Review of a minibinder against the protein annotated as RNA signal recognition particle 4.5S RNA

Target protein sequence: MDYVDGFVLPIPADKLKAYCNMAKSAGDIWMEHGALAFRECVIDDATAQGMVSFPEMARASASEVVIFSYIVFKSREHRDEVNKRVMADARIKKNIEEFGELFDCKRMAYGGFKTLVDL

Starting binder, 92 residues: SFENSDGMDDEEILELKDEGIELLKKFEEKIEDLTEEDLEEIRQIFKFLVKHEDFLSGKDRGFLLYMMMNVHSVMSMRGYSYEEIDRYFNGN

In silico complex, binder last:
């Protein structure tokens, strides 16, 4: 079953276009190195219906939007191999350095997930 | 030292963060060959730079993130458990 790296972070709303451009560049690099899918999503419907909302979880201010991103791999081992190749690609270093202008690293959630149900 | 920043004034923090960034660049050059001692030194630098992130330029914040992701990947490839990696980045 596949394996997923997930990310949740707040970014300033007025930097969403710059974020999207940089995320596309990063995504192209991950896909070139063998990721199965790459998604960068911005919150739209934050209605929590009495549950915890993503803006609350991310501690987003009124001027921020929440990004939900994930990368899909064939397995945990494939994820480690792809991430190793990506980190060695000189283009990703520059791309990530530019991301430092957009967000606070203390406010990003990141983790690896095993797939429990594959439909 | 990176472990003892509580008594530093802003000028001391600014100088030490520049040193921390330069040391991380040297560790990047041997990323494939980091020893356990290197990883512990890097961990202390990470803790200091994250604690004082407001003193970093945007580019240096990005480089810090890049190095944290790079070290995470190295540790994963070497077979560190998730608990060991979590302790490395988030432990005391």
């Amino acid at each position: 079953m596949d394996y997923v790296d997930g990310f949740v972070l707040p970014i300033p709303a007025d930097k969403l276009k710059a974020y999207c451009n940089m995320a596309k560049s990063a995504g192209d690099i991950w896909m070139e190195h063998g990721a199965l899918a790459f998604r960068e999503c911005v919150i739209d419907d934050a209605t929590a219906q009495g549950m915890v909302s993503f803006p609350e979880m991310a501690r987003a201010s009124a001027s921020e939007v929440v990004i939900f991103s994930y990368i899909v791999f064939k397995s945990r081992e494939h994820r480690d191999e792809v991430n190793k190749r990506v980190m060695a690609d000189a283009r990703i270093k520059k791309n990530i350095e530019e991301f430092g202008e957009l967000f606070d690293c203390k406010r990003m959630a990141y983790g690896g997930f095993k797939t429990l149900v594959d439909l | 030292s990176f472990e003892n920043s509580d008594g530093m004034d802003d000028e001391e923090i600014l100088e030490l963060k520049d040193e921390g960034i330069e040391l991380l660049k040297k560790f990047e050059e041997k990323i494939e060959d980091l020893t356990e001692e290197d990883l512990e030194e890097i961990r202390q630098i990470f803790k200091f730079l994250v604690k004082h992130e407001d003193f970093l330029s945007g580019k240096d914040r990005g480089f810090l993130l890049y190095m944290m992701m790079n070290v995470h990947s190295v540790m994963s490839m070497r077979g560190y458990s998730y608990e060991e990696i979590d302790r490395y980045f988030n432990g005391n």

The site was largely helical, with hydrophobic target residues Met87, Ile96 and Phe103 bordered by Asp80, Lys84, Lys93, Glu97 and a loop carrying Asp104, Cys105 and Lys106. The binder's third helix laid Leu65, Tyr66 and Met69 on the hydrophobic patch, while its second helix met the loop. Binder Glu28 and Glu32 formed salt bridges with target Lys93 and Lys84, respectively. All structures and binding effects described here were computed, not measured.

1. The E53Q substitution seemed to help predicted binding. Binder Glu53, in the second helix, had held its negative charge close to target Asp104. Glutamine, similar in size but neutral, hydrogen-bonded to Asp104 and still rested against target Cys105. Trading repulsion for a hydrogen bond probably explained the gain. This design became the template, the best so far and the basis for further substitutions.

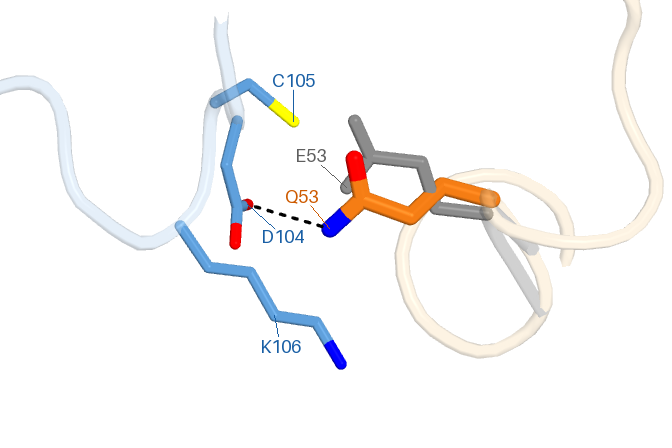
E53Q, with the old side chain in gray, the new one in orange, and target Asp104, Cys105 and Lys106 in blue. Each close-up shows one of several predicted models, with close polar atoms joined by dashes; the text follows the consensus of the predictions, so the two can differ.

2. This round examined S73N and M77T, which together enhanced modelled binding. In the third helix, binder Ser73 had only grazed the target, whereas Asn73 hydrogen-bonded to the backbone of target Asp80 and lay against Asn83 and Lys84. Binder Thr77 gave up most of the methionine's contact with target Asp80 and Lys84. Nearby, binder Asn70 reached target Met87, and binder Ser76 bonded to target Asp80. The two effects could not be separated, and both substitutions entered the template.

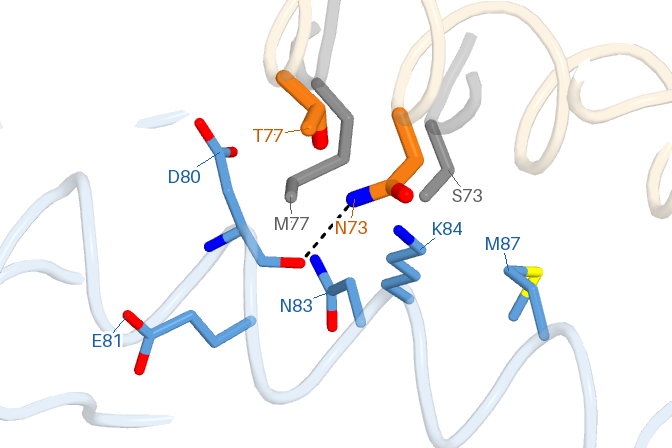
S73N and M77T beside target Asp80, Asn83, Lys84 and Met87.

3. In the E28L, L65F and N70D variant, predicted recognition of the target was far poorer. Leu28, in the binder's first helix, lost the salt bridge to target Lys93. Binder Phe65 kept much of the leucine's hydrophobic contact but left target Ile96, and binder Asp70 brought a charge near target Met87 while scarcely touching it. Binder Phe63 and Tyr66 also came away from target Lys93. Any of these changes could have contributed, and none was kept.

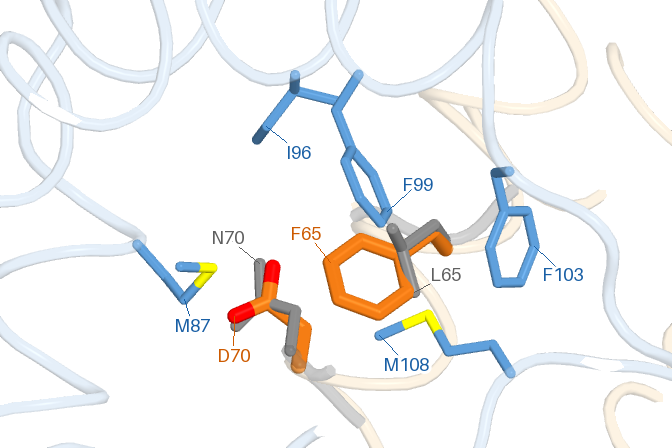
L65F and N70D with target Met87, Ile96, Phe99, Phe103 and Met108.

4. The Q53Y and G58H variant was predicted to be a much weaker binder than the template, which stayed in place. Binder Tyr53 retained hydrogen bonds to target Asp104 and Cys105, and His58, in the binder's third helix, added one to the backbone of target Gly100. However, binder Val50, Leu65 and Met69 lost contact with target Cys105, Phe103 and Trp30, respectively. The larger side chains may have made their own contacts at the expense of neighbouring packing.

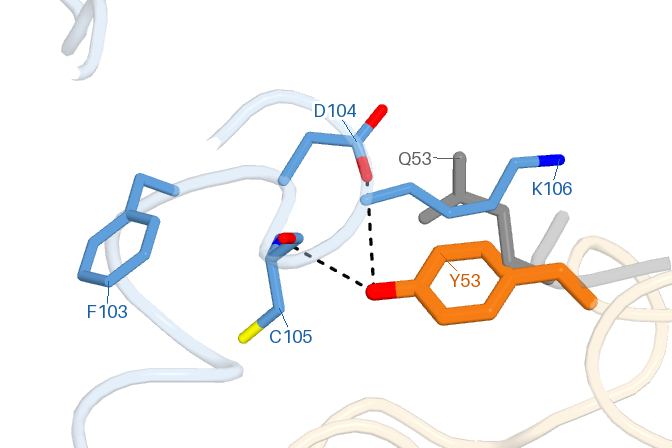
Q53Y beside target residues Phe103 to Lys106.

5. The binder carrying E28W, V50F and Y80E fell far short of the template in computed binding and was set aside. Binder Trp28 could not pair with target Lys93, binder Phe50 lay on target Lys106 instead of Cys105, and binder loop position 80 made no lasting contact in either form. The salt bridge from binder Glu32 and the hydrogen bond from Asn73 also disappeared, so weakened polar anchoring was a plausible cause.

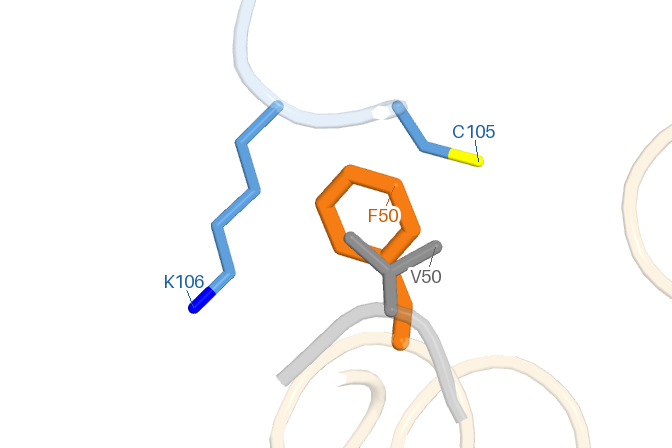
V50F with target Cys105 and Lys106.

6. The V50Y, K51E and Y66W variant was one to drop, with far worse predicted binding. Binder Tyr50 likewise traded target Cys105 for Lys106, and Glu51 lost the binder lysine's faint contact there. Binder Trp66 reached target Trp30 and Ile92 but gave up the tyrosine's contact with target Lys93 and its hydrogen bond to the Met87 backbone. Binder Gln53 also lost its bonds to the target loop. The new contacts apparently did not make up for these losses.

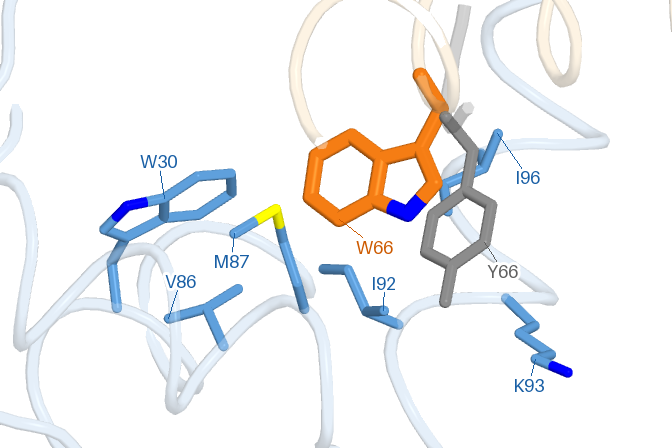
Y66W among target Trp30, Met87, Ile92, Lys93 and Ile96.

7. The Y82D substitution appeared to hurt modelled binding and was not retained. Binder Tyr82, in the fourth helix, had touched target Arg76 in the starting design but had no stable contact in the template. Asp82 formed a salt bridge with that arginine, while binder Leu65 lost target Met108. A salt bridge at the margin, where water competes for both charges, may have been worth less than the lost packing.

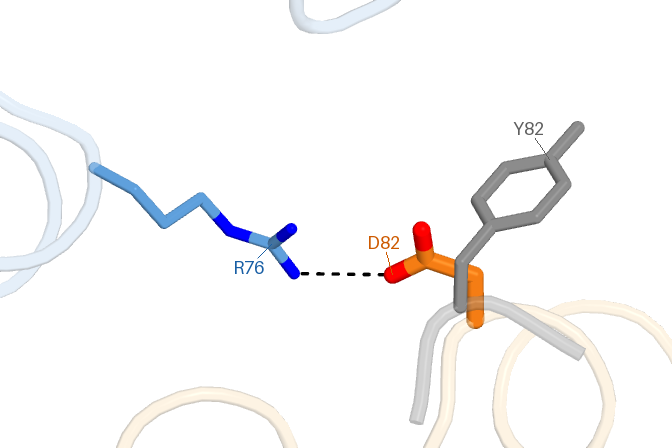
Y82D and target Arg76.

8. This round combined L65V, E83Q and I85L, and predicted binding improved. The smaller binder Val65 held target Ile96 and Phe103 but released Phe99 and Met108. Around it, binder Phe63, Met68 and Met69 gained contact with target Glu97, Cys105 and Phe7, respectively, suggesting that the helix had settled more closely. Positions 83 and 85, in the binder's fourth helix, had no persistent target contact before or after, though indirect effects remained possible. All three substitutions joined the template.

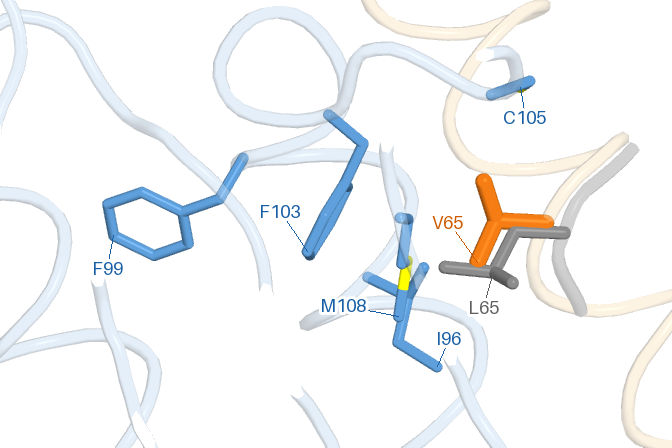
L65V with target Ile96, Phe99, Phe103, Cys105 and Met108.

9. In the R61N variant, computed recognition of the target was much poorer. Binder Arg61, in the third helix, had hydrogen-bonded to the backbone of target Phe103, and asparagine, probably too short, found no steady partner. Binder Val65 also lost target Phe103, binder Met69 lost target Phe7, and the backbone bond from binder Lys51 to target Lys106 broke. The arginine thus seemed to support packing beyond its own contact, and it stayed.

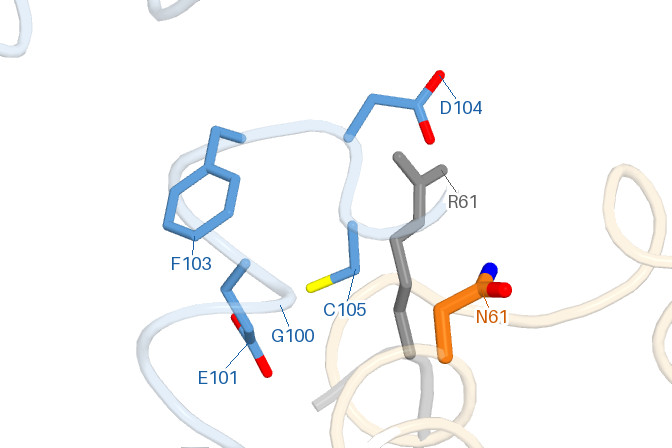
R61N near target Gly100, Glu101, Phe103 and Asp104.

10. The E28N and K59Q variant was expected to bind more weakly than the template and was discarded. Gln59, in the binder's third helix, lay against target Glu97 as the lysine had, but without a complementary charge. Binder Asn28 lost the salt bridge to target Lys93. Reduced electrostatic attraction at either position could have outweighed the contacts gained elsewhere.

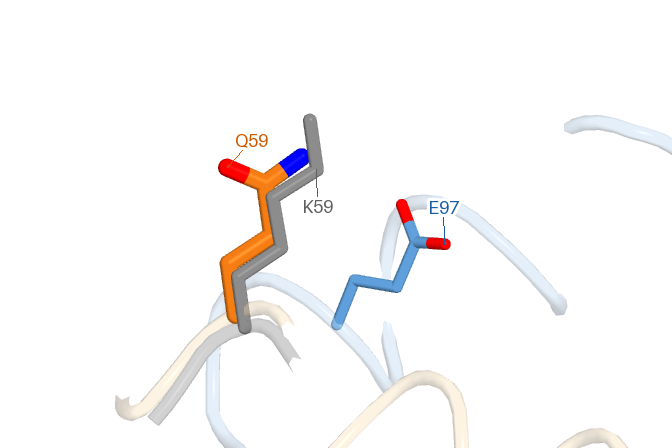
K59Q beside target Glu97.

11. The binder carrying F63Y and T77V roughly matched the template in predicted binding. Binder Tyr63 lay across target Lys93 and Glu97 just as phenylalanine had, so the ring seemed to matter more than the added hydroxyl. Binder Val77 made firmer contact with target Asp80 than threonine had, without evident benefit. The template was unchanged.

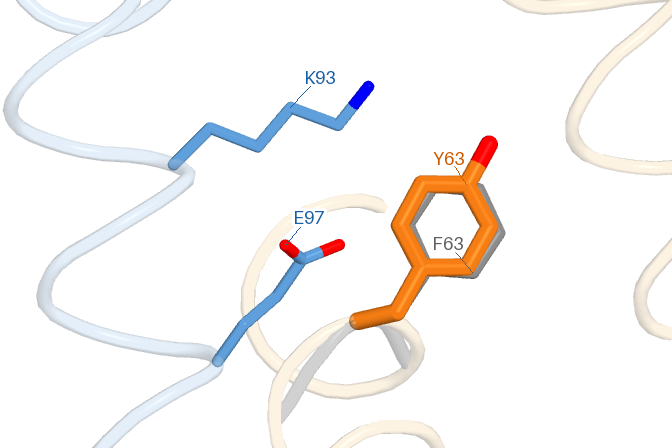
F63Y with target Lys93 and Glu97.

12. The G58L and F63H variant was dropped, as it bound worse in the model. Binder Leu58 leaned on target Glu101, which glycine had only brushed. Binder His63 hydrogen-bonded to target Glu97 but no longer covered Lys93. The cost may have come from the smaller, more polar ring, from replacing the glycine, or from both.

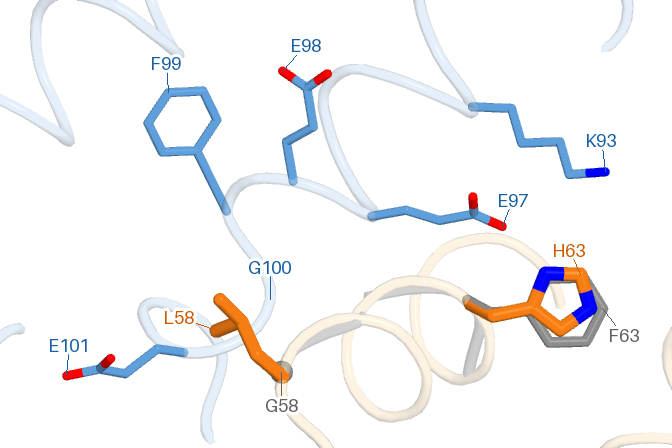
G58L and F63H near target Lys93, Glu97, Gly100 and Glu101.

13. The V50Q, G58L and N73W substitutions seemed to hurt predicted binding severely, and none was carried forward. Binder Trp73 spread over the target helix from Arg79 to Met87 but lacked asparagine's bond to the target Asp80 backbone. Binder Gln50 left target Cys105, and binder Leu58 hardly reached target Gly100. The binder shifted on the site, and its Lys51 and Gln53 lost their hydrogen bonds to the target loop, perhaps because added bulk levered it away.

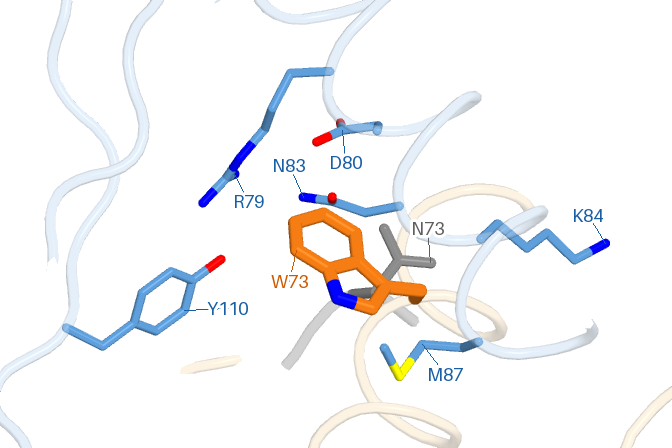
N73W among target Arg79, Asp80, Asn83, Lys84 and Met87.

14. This round examined N70V, which left computed binding essentially unaffected. Binder Val70 sat against target Met87 as asparagine had, suggesting that this contact did not need the amide. The template kept Asn70.

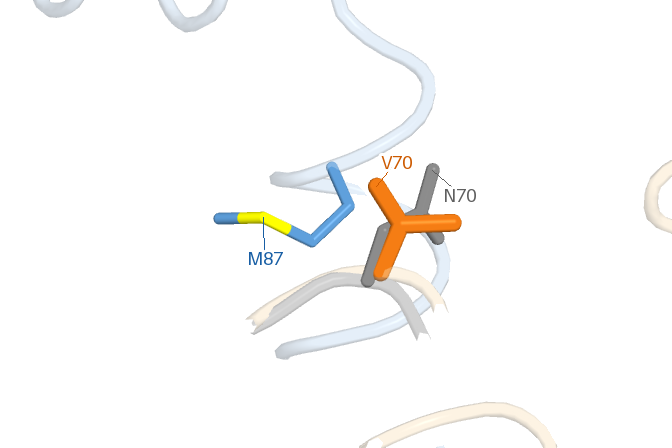
N70V beside target Met87.

15. In the E32Y variant, predicted recognition of the target was intact but no better. Tyr32, in a binder loop, replaced the salt bridge to target Lys84 with packing against the same lysine. The two interactions may have been of similar value, or both minor. The template kept Glu32.

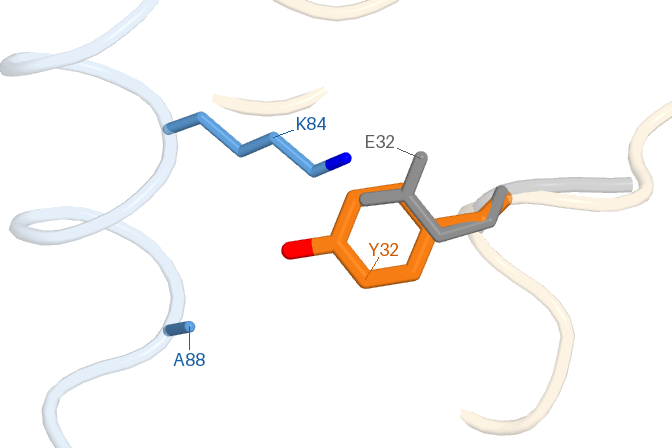
E32Y with target Lys84 and Ala88.

16. The F63Y and N70S variant brought no clear gain or loss in modelled binding. Binder Tyr63 again preserved contact with target Lys93 and Glu97, while the shorter binder Ser70 only skimmed target Met87. Packing from position 70 therefore appeared to contribute little, and the template stood.

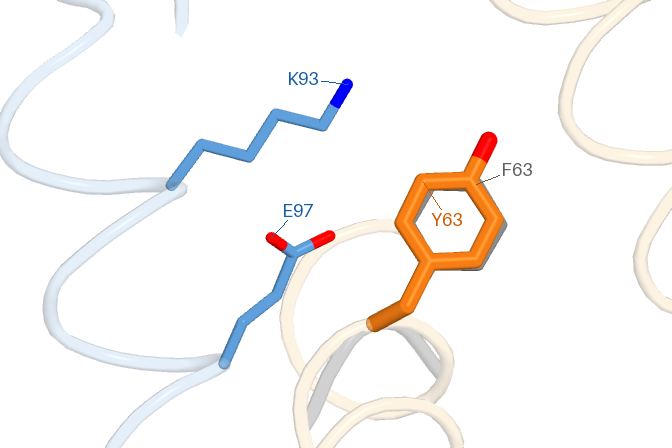
F63Y alongside target Lys93 and Glu97.

The best design was the template from round 8, carrying E53Q, L65V, S73N, M77T, E83Q and I85L. It was predicted to bind far better than the starting design, and its interface was modelled with confidence.

Final sequence: SFENSDGMDDEEILELKDEGIELLKKFEEKIEDLTEEDLEEIRQIFKFLVKHQDFLSGKDRGFLVYMMMNVHNVMSTRGYSYQELDRYFNGN

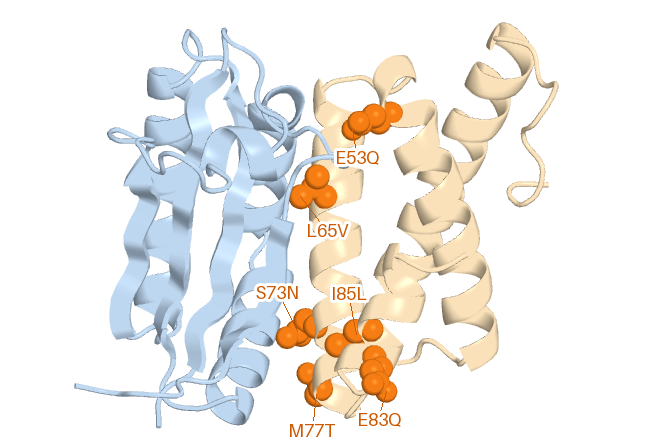
The whole final complex, with the target in pale blue, the binder in pale orange and the side chains changed from the start as orange spheres.

Overall, the predictions favored a binder helix presenting Val65, Tyr66 and Met69 to the target's hydrophobic patch, with hydrogen bonds on either side. The clearest evidence, from single substitutions, supported neutral Gln53 opposite target Asp104 and long Arg61 reaching the target Phe103 backbone. Combined substitutions pointed less directly to an acid at binder position 28 for target Lys93, compact hydrophobic residues at 50 and 65, glycine at 58, phenylalanine or tyrosine at 63, tyrosine at 66 and asparagine at 73. Binder positions 32, 70 and 77 tolerated some variation.

The predictions disfavored an acid at binder position 53 or 82, asparagine at 61, and every combination that placed a larger aromatic residue at 50, 53, 65, 66 or 73. They favored modest side chains that preserved the central packing and the hydrogen bonds to the target backbone over bulkier ones that simply touched more surface.